Biochemist: Which surface does the binder cover? The target is an exopolysaccharide biosynthesis protein from an Erysipelotrichaceae bacterium, possibly just one domain of it.

Target sequence: MILVTVGTQDKSFKRLIEAIDHQLEAGLIQEEVIVQSGYTQYSSTRMTIIPYFSQDDLDVYRQEASLVITHGGVGSILDALRYHKKVIGVARLKQYKEHINDHQVEILEKFAKEGHLLYASDLAMIPSLVKEAKDFSPKPYPFNNKLLLEHVKKVIDSFINE

Starting 76-residue minibinder: MSARERRYRAWLRRKVRRAVAKVRRQLETGEVSFGGMTHLSKAEADEMSEELFEEYLPKAYPQFLEQEAAAEAASQ

The predicted pose of the binder on its target:
């Protein structure tokens, strides 16, 4: 199953969802597709479209997914990489009023250059990248779990000393 | 296991779970951030709570005794 996440921003990313829908119709993508659509309004019989998930429910889908297609939000990218998922990134662009700027391009280019994901600079690339992802070995991303644990311990210390 | 040891373990487990829950909320609201982490899943929080409970179990007993003594004094 492929999980598609477009984020929860109040700007539409219909361009991505529609492209995937057409690729499913054309038989270019044959996997089951589940979409976190957020603000984006779109209907299709070829894929499951759910506007919002709890983060816990979304993590279940991330763990079950064989591939994640996501927008270029750092949070969405890192959430998939925590489960060692193969990721295809697609940037929200200013010219299509999907974002206030084009910073997602720079973000995705950096993650791709470092070997963490595959970057689809053109929506037409998605079917070939889905095939490439089957043999893609992403470089592990170094998460900062040590600082998290140090913070939790400080909070525990404050509560046991109340 | 003695009644006091059961109370100690329950007290410590409550403190650890409360701390983890607070940090989960801090991540969700953006009050804290660690390497772009936006949330801590329930499964991750539960695992972290058990690991930290075990880590604190041998060393938090003096604080427990201090709080028990304070509670007993307040009830007189």

Structural biologist: Mainly a hydrophobic helix face, including target Leu148, Val152, Ile156 and Phe159. The binder's first two helices lie against it, while their connecting loop reaches toward target Asp79 and Arg82. All structures and outcomes here are model predictions, not experimental findings.

Biochemist: Is predicted binding diminished by the binder swaps p.Met37Arg and p.Ser49Ala?

Structural biologist: No, it is about the same, and we keep the starting design. Loop residue 37 still touches target Leu148, but now brings positive charge near target Arg82, and neighbouring loop hydrogen bonds disappear. Position 49, in helix 2, makes no lasting contact either way.

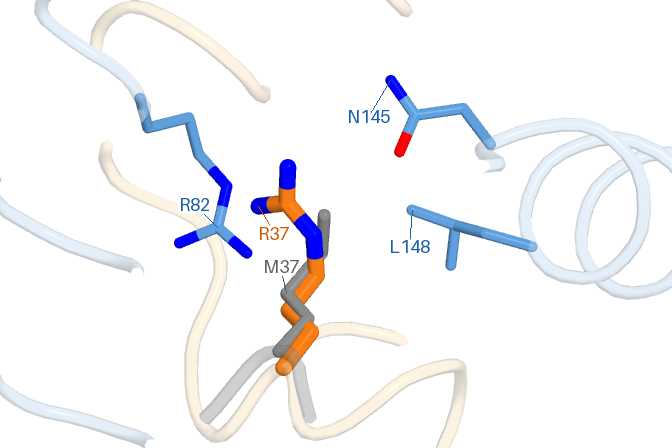
The p.Met37Arg swap near target Arg82, Asn145 and Leu148, with the old side chain gray, the new one orange and target residues blue. Only one of the repeated predictions is pictured each time, with dashes for its possible hydrogen bonds; the description keeps to bonds found in a majority of the models.

Biochemist: Is complex formation favoured or disfavoured by p.Gln63Asn?

Structural biologist: Neither, in the prediction, so it is not kept. The shorter amide in helix 3 still meets target Ile160 and adds a hydrogen bond to Asn161, to no evident benefit.

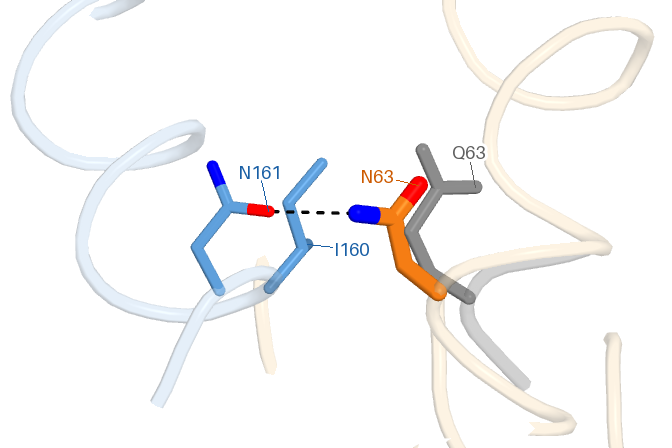
The p.Gln63Asn swap beside target Ile160 and Asn161.

Biochemist: Is p.Ala19Leu with p.His39Trp a gain or a loss for binding?

Structural biologist: A predicted gain, making this the best design so far. The pose shifts. In the loop, His39 lay against target Gln55, Asp59 and Asp79; Trp39 instead nestles among target Val74, Ile107, Lys110, Phe111 and Tyr141, with a backbone hydrogen bond to Tyr141. In helix 1, Leu19 keeps alanine's contacts with target Val155 and Ile156 but trades Phe159 for Val152. Both plausibly bury more hydrophobic surface, though this variant cannot divide the credit.

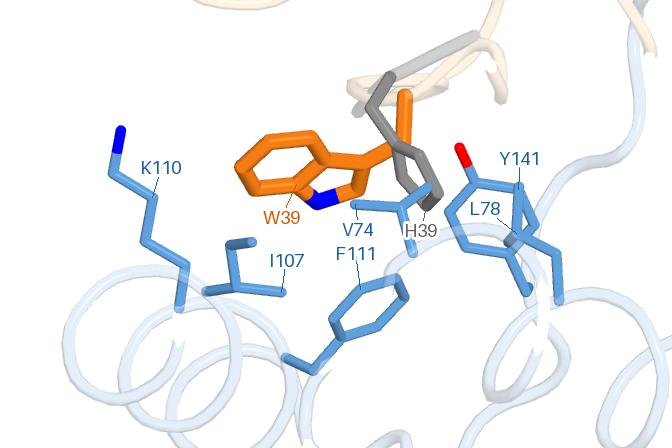
The p.His39Trp swap among target Val74, Ile107, Phe111 and Tyr141, with the old binder overlaid on the new pose.

Biochemist: Does the variant with p.Val23Phe and p.Thr38Glu bind less well than the best design so far?

Structural biologist: Yes, far less well by prediction. Phe23, in helix 1, keeps valine's contacts with target Leu148, His151 and Val152 and adds Val155. Loop residue 38 exchanges a backbone hydrogen bond to target Tyr141 for a salt bridge to Lys110. Crowding or a disturbed loop could be responsible; we cannot separate them.

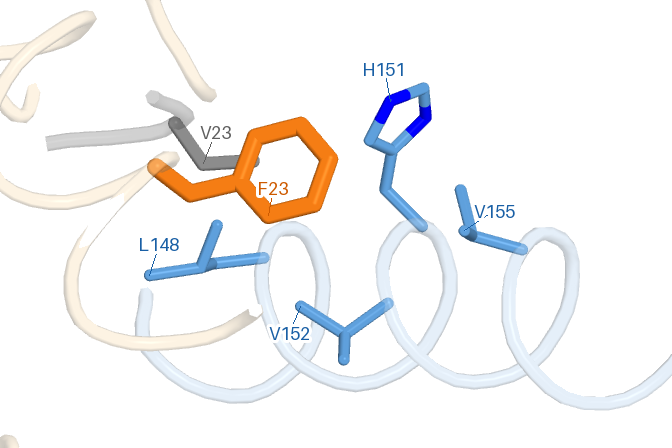
The p.Val23Phe swap beside target Leu148, His151, Val152 and Val155.

Biochemist: Is binding diminished in the p.Phe34Asp variant?

Structural biologist: Yes, sharply in the prediction, with no reliable placement of the binder. Phe34, in the loop, rests on target Leu147, Leu148 and His151, and its backbone hydrogen-bonds to Asn144. A small carboxylate is probably a poor cover for those leucines.

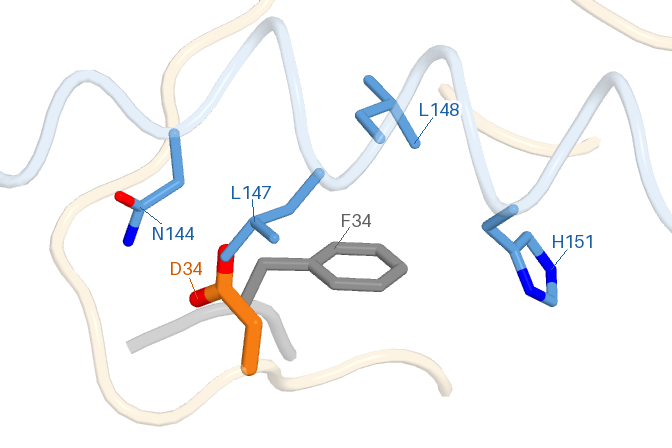
The p.Phe34Asp swap near target Leu147, Leu148 and His151, overlaid on the earlier pose.

Biochemist: Does p.Gly36Met favour or disfavour the complex?

Structural biologist: It is predicted to disfavour it strongly, and the docking becomes uncertain. Gly36 only grazes target Pro142, so lost contacts explain little. The loop may need glycine's small size or backbone freedom.

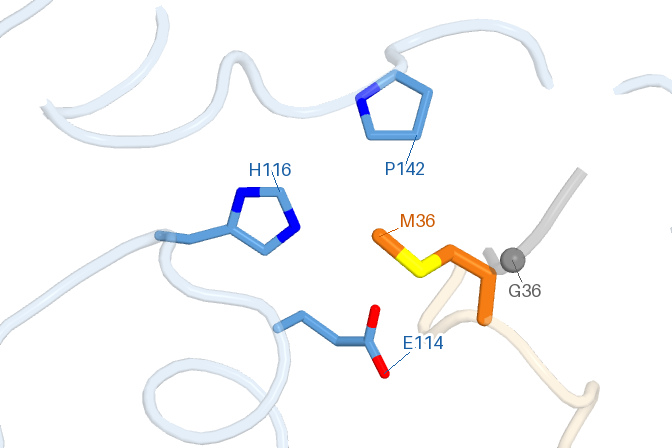
The p.Gly36Met swap near target Glu114, His116 and Pro142.

Biochemist: Would you call p.Glu44Trp a gain or a loss?

Structural biologist: A large predicted loss. Glu44, in helix 2, forms a salt bridge with target Arg82 and a hydrogen bond with Asn145. Tryptophan leans on both and on target Phe143, but that packing apparently cannot replace the polar pairing.

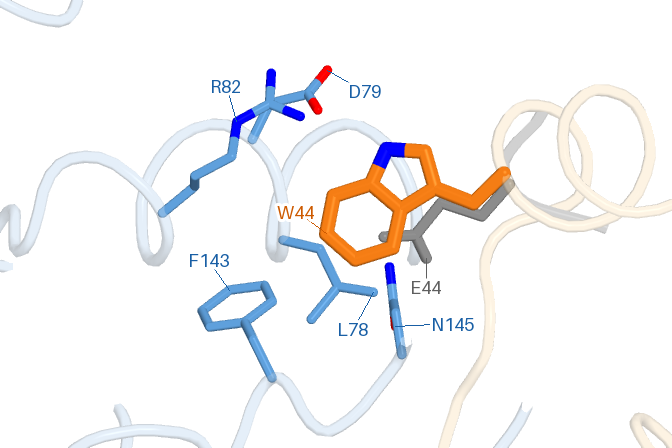
The p.Glu44Trp swap near target Arg82, Phe143 and Asn145.

Biochemist: Does the p.Glu55Arg variant bind less well than the best design so far?

Structural biologist: Yes, much less well in the model. This helix 2 position goes from a salt bridge with target Lys153 to a like charge beside it, and binder Leu52 loses touch with that lysine. Repulsion is the likely cause.

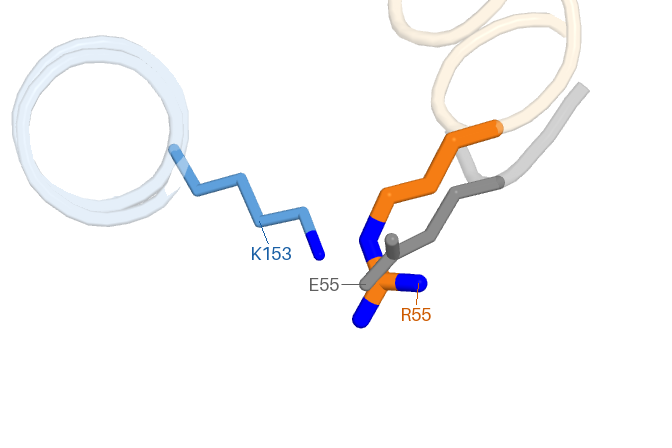
The p.Glu55Arg swap beside target Lys153.

Biochemist: Do p.Gly35Ala and p.Leu52Tyr together diminish binding?

Structural biologist: Yes, greatly by prediction, and no trustworthy pose emerges. Gly35, in the loop, just brushes target Pro142 and Asn144, whereas Leu52, in helix 2, sits against target Leu149, Val152, Lys153 and Ile156. Alanine might strain the loop, or tyrosine might overfill that seat.

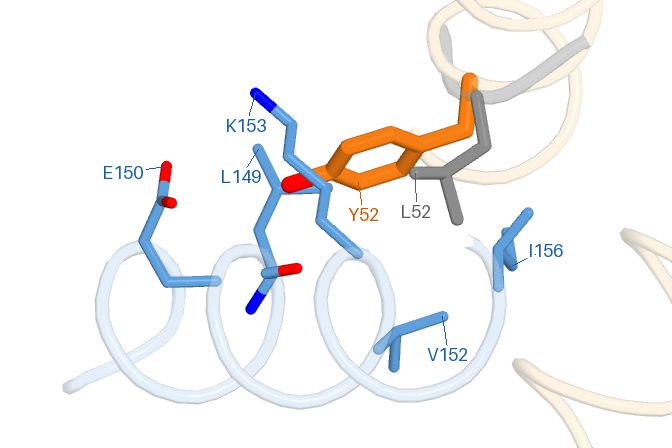
The p.Leu52Tyr swap near target Leu149, Val152, Lys153 and Ile156, overlaid on the earlier pose.

Biochemist: Is the complex favoured or disfavoured by p.Trp39Arg with p.Gln63Glu?

Structural biologist: Heavily disfavoured, the model suggests, and it cannot place the binder with confidence. Arginine would bring positive charge to tryptophan's largely hydrophobic site, beside target Lys110. Gln63 only skims target Phe159 and Ile160, so I suspect position 39, without being able to isolate it.

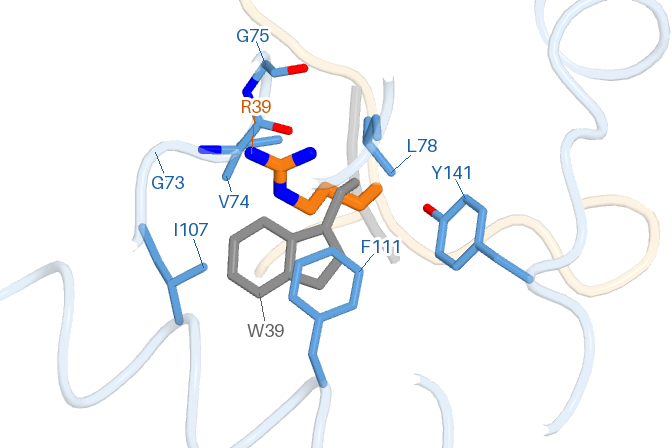
The p.Trp39Arg swap near target Val74, Ile107, Phe111 and Tyr141, overlaid on the earlier pose.

Biochemist: And p.Trp39Phe with p.Ala60Lys: gain or loss?

Structural biologist: A large computed loss. Phe39 retains target Val74, Lys110 and Phe111 and the backbone bond to Tyr141, but no longer packs against Ile107 or Tyr141. In helix 3, residue 60 exchanges contact with target Ile160 for a salt bridge to Asp157. The smaller ring may underfill its site, although the lysine could also contribute.

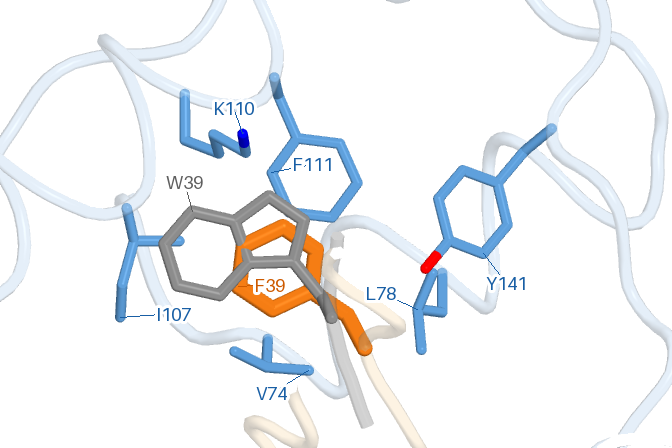
The p.Trp39Phe swap among target Val74, Ile107, Lys110, Phe111 and Tyr141.

Biochemist: With p.Trp39Asp and p.Ala60Phe, is binding weaker than in the best design so far?

Structural biologist: Far weaker by prediction, with no dependable pose. Aspartate would put a short, charged group where tryptophan covers hydrophobic surface, and phenylalanine adds bulk where Ala60 meets target Ile160. Either could hurt.

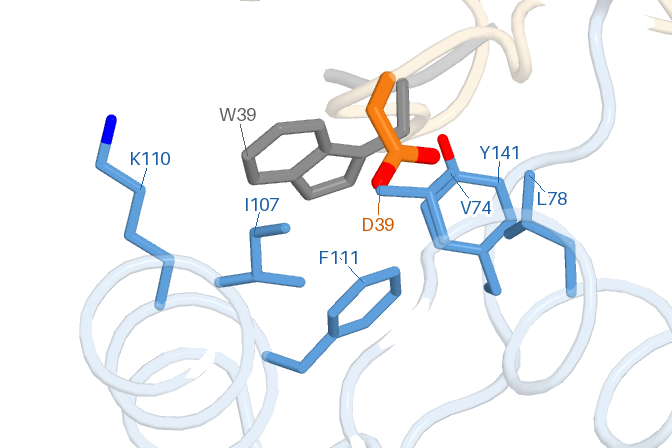
The p.Trp39Asp swap near target Val74, Ile107, Phe111 and Tyr141, overlaid on the earlier pose.

Biochemist: Is binding diminished by p.Leu19Ala with p.Lys59Leu?

Structural biologist: Yes, predicted binding falls. The pose shifts, and residue 19 leaves target Val152 and regains Phe159, as at the start. Binder Phe34 and Met37 lose their contacts with target Asn144. Loop residue 59 goes from brushing target Ile160 to no stable contact.

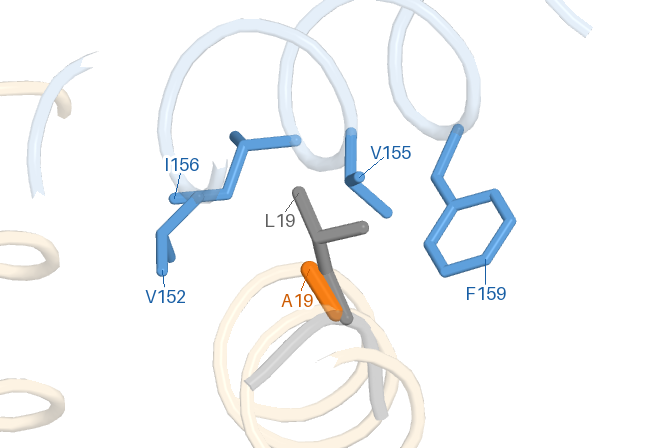
The p.Leu19Ala swap near target Val152, Val155, Ile156 and Phe159, with the old binder overlaid on the new pose.

Biochemist: Does p.Leu19Ala with p.Glu51Ala favour or disfavour the complex?

Structural biologist: The prediction disfavours it. Residue 51, in helix 2, loses only a glancing contact with target Leu149, while Ala19 again gives up target Val152 and the loop again releases Asn144. The repeated pattern suggests Leu19 helps seat the binder, though neither variant changes it alone.

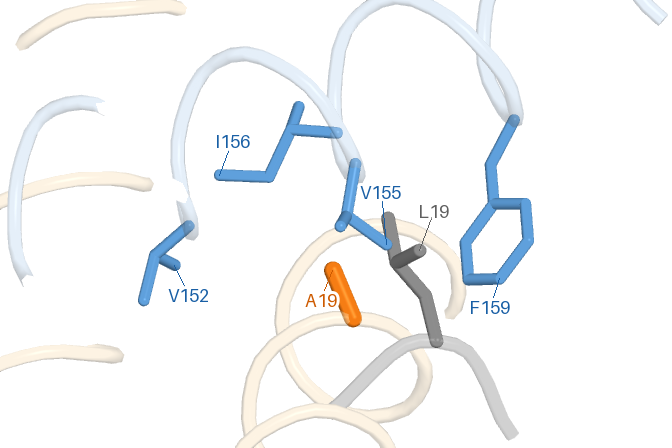
The p.Leu19Ala swap beside target Val152, Val155, Ile156 and Phe159.

Biochemist: Is p.Glu51Arg a gain or a loss?

Structural biologist: A large loss, as modelled. Glu51 hardly touches the target, but arginine places positive charge near target Lys153, and the loop's contacts with target Asn144 go too. As at position 55, repulsion seems likely, so even a peripheral residue can matter.

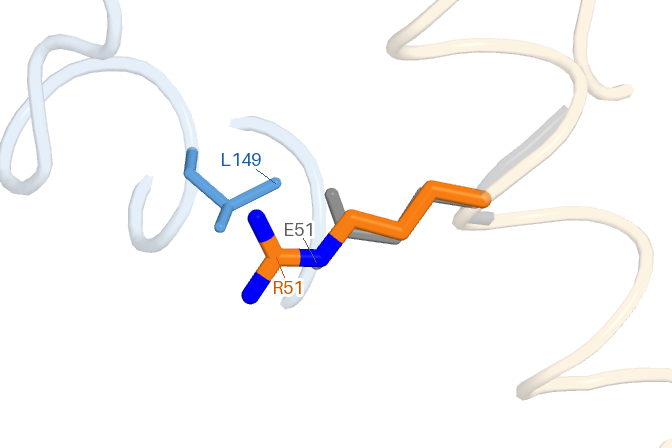
The p.Glu51Arg swap near target Leu149, with the old binder overlaid on the new pose.

Biochemist: Does the p.Phe34Trp variant bind less well than the best design so far?

Structural biologist: Yes, predicted binding is much poorer, and the pose is unresolved. Tryptophan is still aromatic, but may be too large for phenylalanine's place against target Leu147, Leu148 and His151.

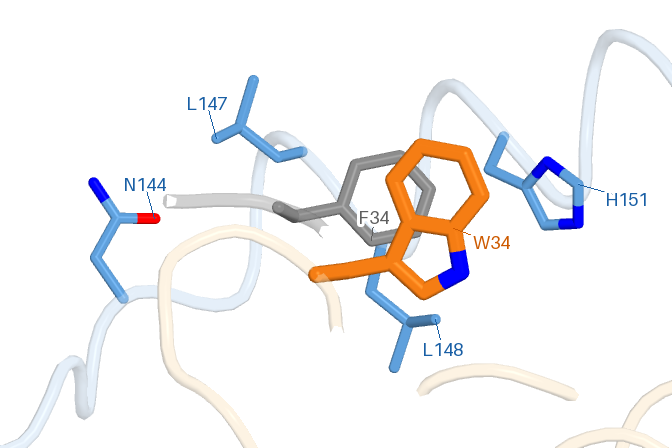
The p.Phe34Trp swap near target Asn144, Leu147, Leu148 and His151.

Biochemist: Is binding diminished by p.Phe34His?

Structural biologist: Yes, severely in the model, again without a convincing pose. Histidine is nearer in size but more polar. Taken with aspartate and tryptophan, this suggests the target's leucine patch wants both phenylalanine's shape and its hydrophobicity.

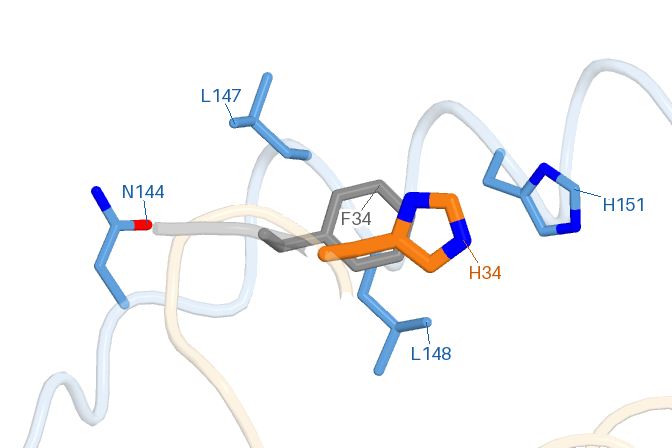
The p.Phe34His swap near target Asn144, Leu147, Leu148 and His151.

Biochemist: Is complex formation favoured or disfavoured by p.Val23Asn?

Structural biologist: Disfavoured, according to the prediction. Asparagine keeps target Leu148 and hydrogen-bonds to His151, but loses valine's packing against His151 and Val152. The new bond apparently does not repay that.

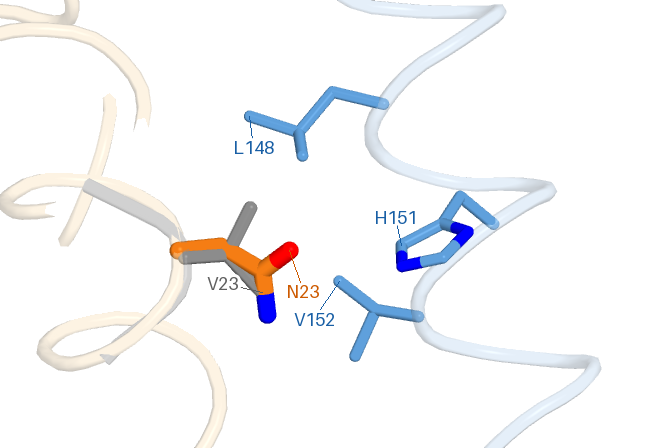
The p.Val23Asn swap beside target Leu148, His151 and Val152.

Biochemist: Is p.Val23His a gain or a loss?

Structural biologist: A predicted gain, and it becomes the best design so far. Histidine preserves valine's packing against target Leu148, His151 and Val152 while hydrogen-bonding to His151. Binder Met37 also picks up target Tyr141, Pro142 and Leu148. The comparison with asparagine suggests the hydrogen bond pays when the packing survives.

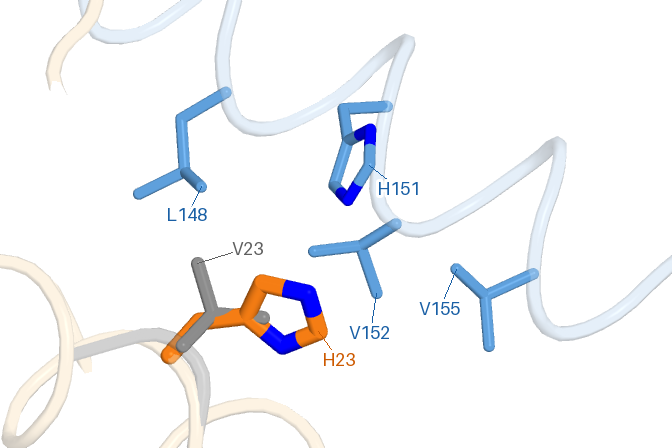
The p.Val23His swap beside target Leu148, His151, Val152 and Val155.

Biochemist: Which design is best overall?

Structural biologist: That one, carrying p.Ala19Leu, p.Val23His and p.His39Trp. It is predicted to bind far better than the start, with a confidently modelled interface.

Final sequence: MSARERRYRAWLRRKVRRLVAKHRRQLETGEVSFGGMTWLSKAEADEMSEELFEEYLPKAYPQFLEQEAAAEAASQ

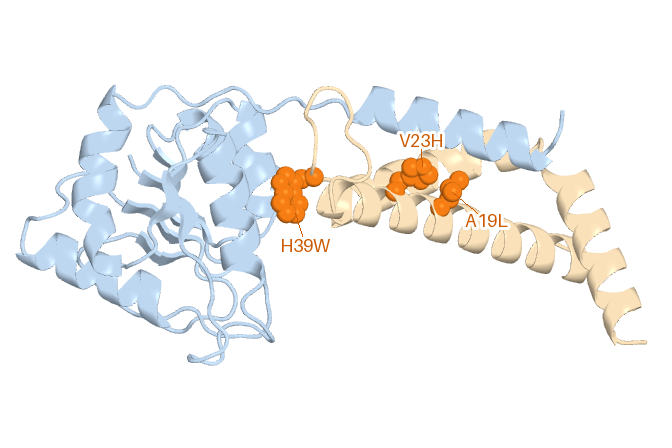
The whole final complex, with the target pale blue, the binder pale orange and side chains that differ from the start as orange spheres.

Biochemist: So what does this target want from a binder?

Structural biologist: The predictions favour well-fitted hydrophobic side chains along the target helix: binder Leu19 against Val152, Val155 and Ile156, and Phe34 against Leu147, Leu148 and His151. Binder Met48, Leu52 and Tyr56 extend that cover, though their individual contributions are untested. At binder position 23, they favour histidine, which both packs and hydrogen-bonds to target His151. At 39, they favour tryptophan, reaching the patch around target Val74, Ile107, Phe111 and Tyr141, although that position never changes alone.

Around the edges, they favour acidic binder residues, with Glu44 facing target Arg82 and Glu55 near Lys153, and they favour keeping Gly36 in the loop. They argue against arginine at binder positions 51 and 55, a larger or more polar residue at 34, and trading close packing or a salt bridge for a new contact that merely looks attractive.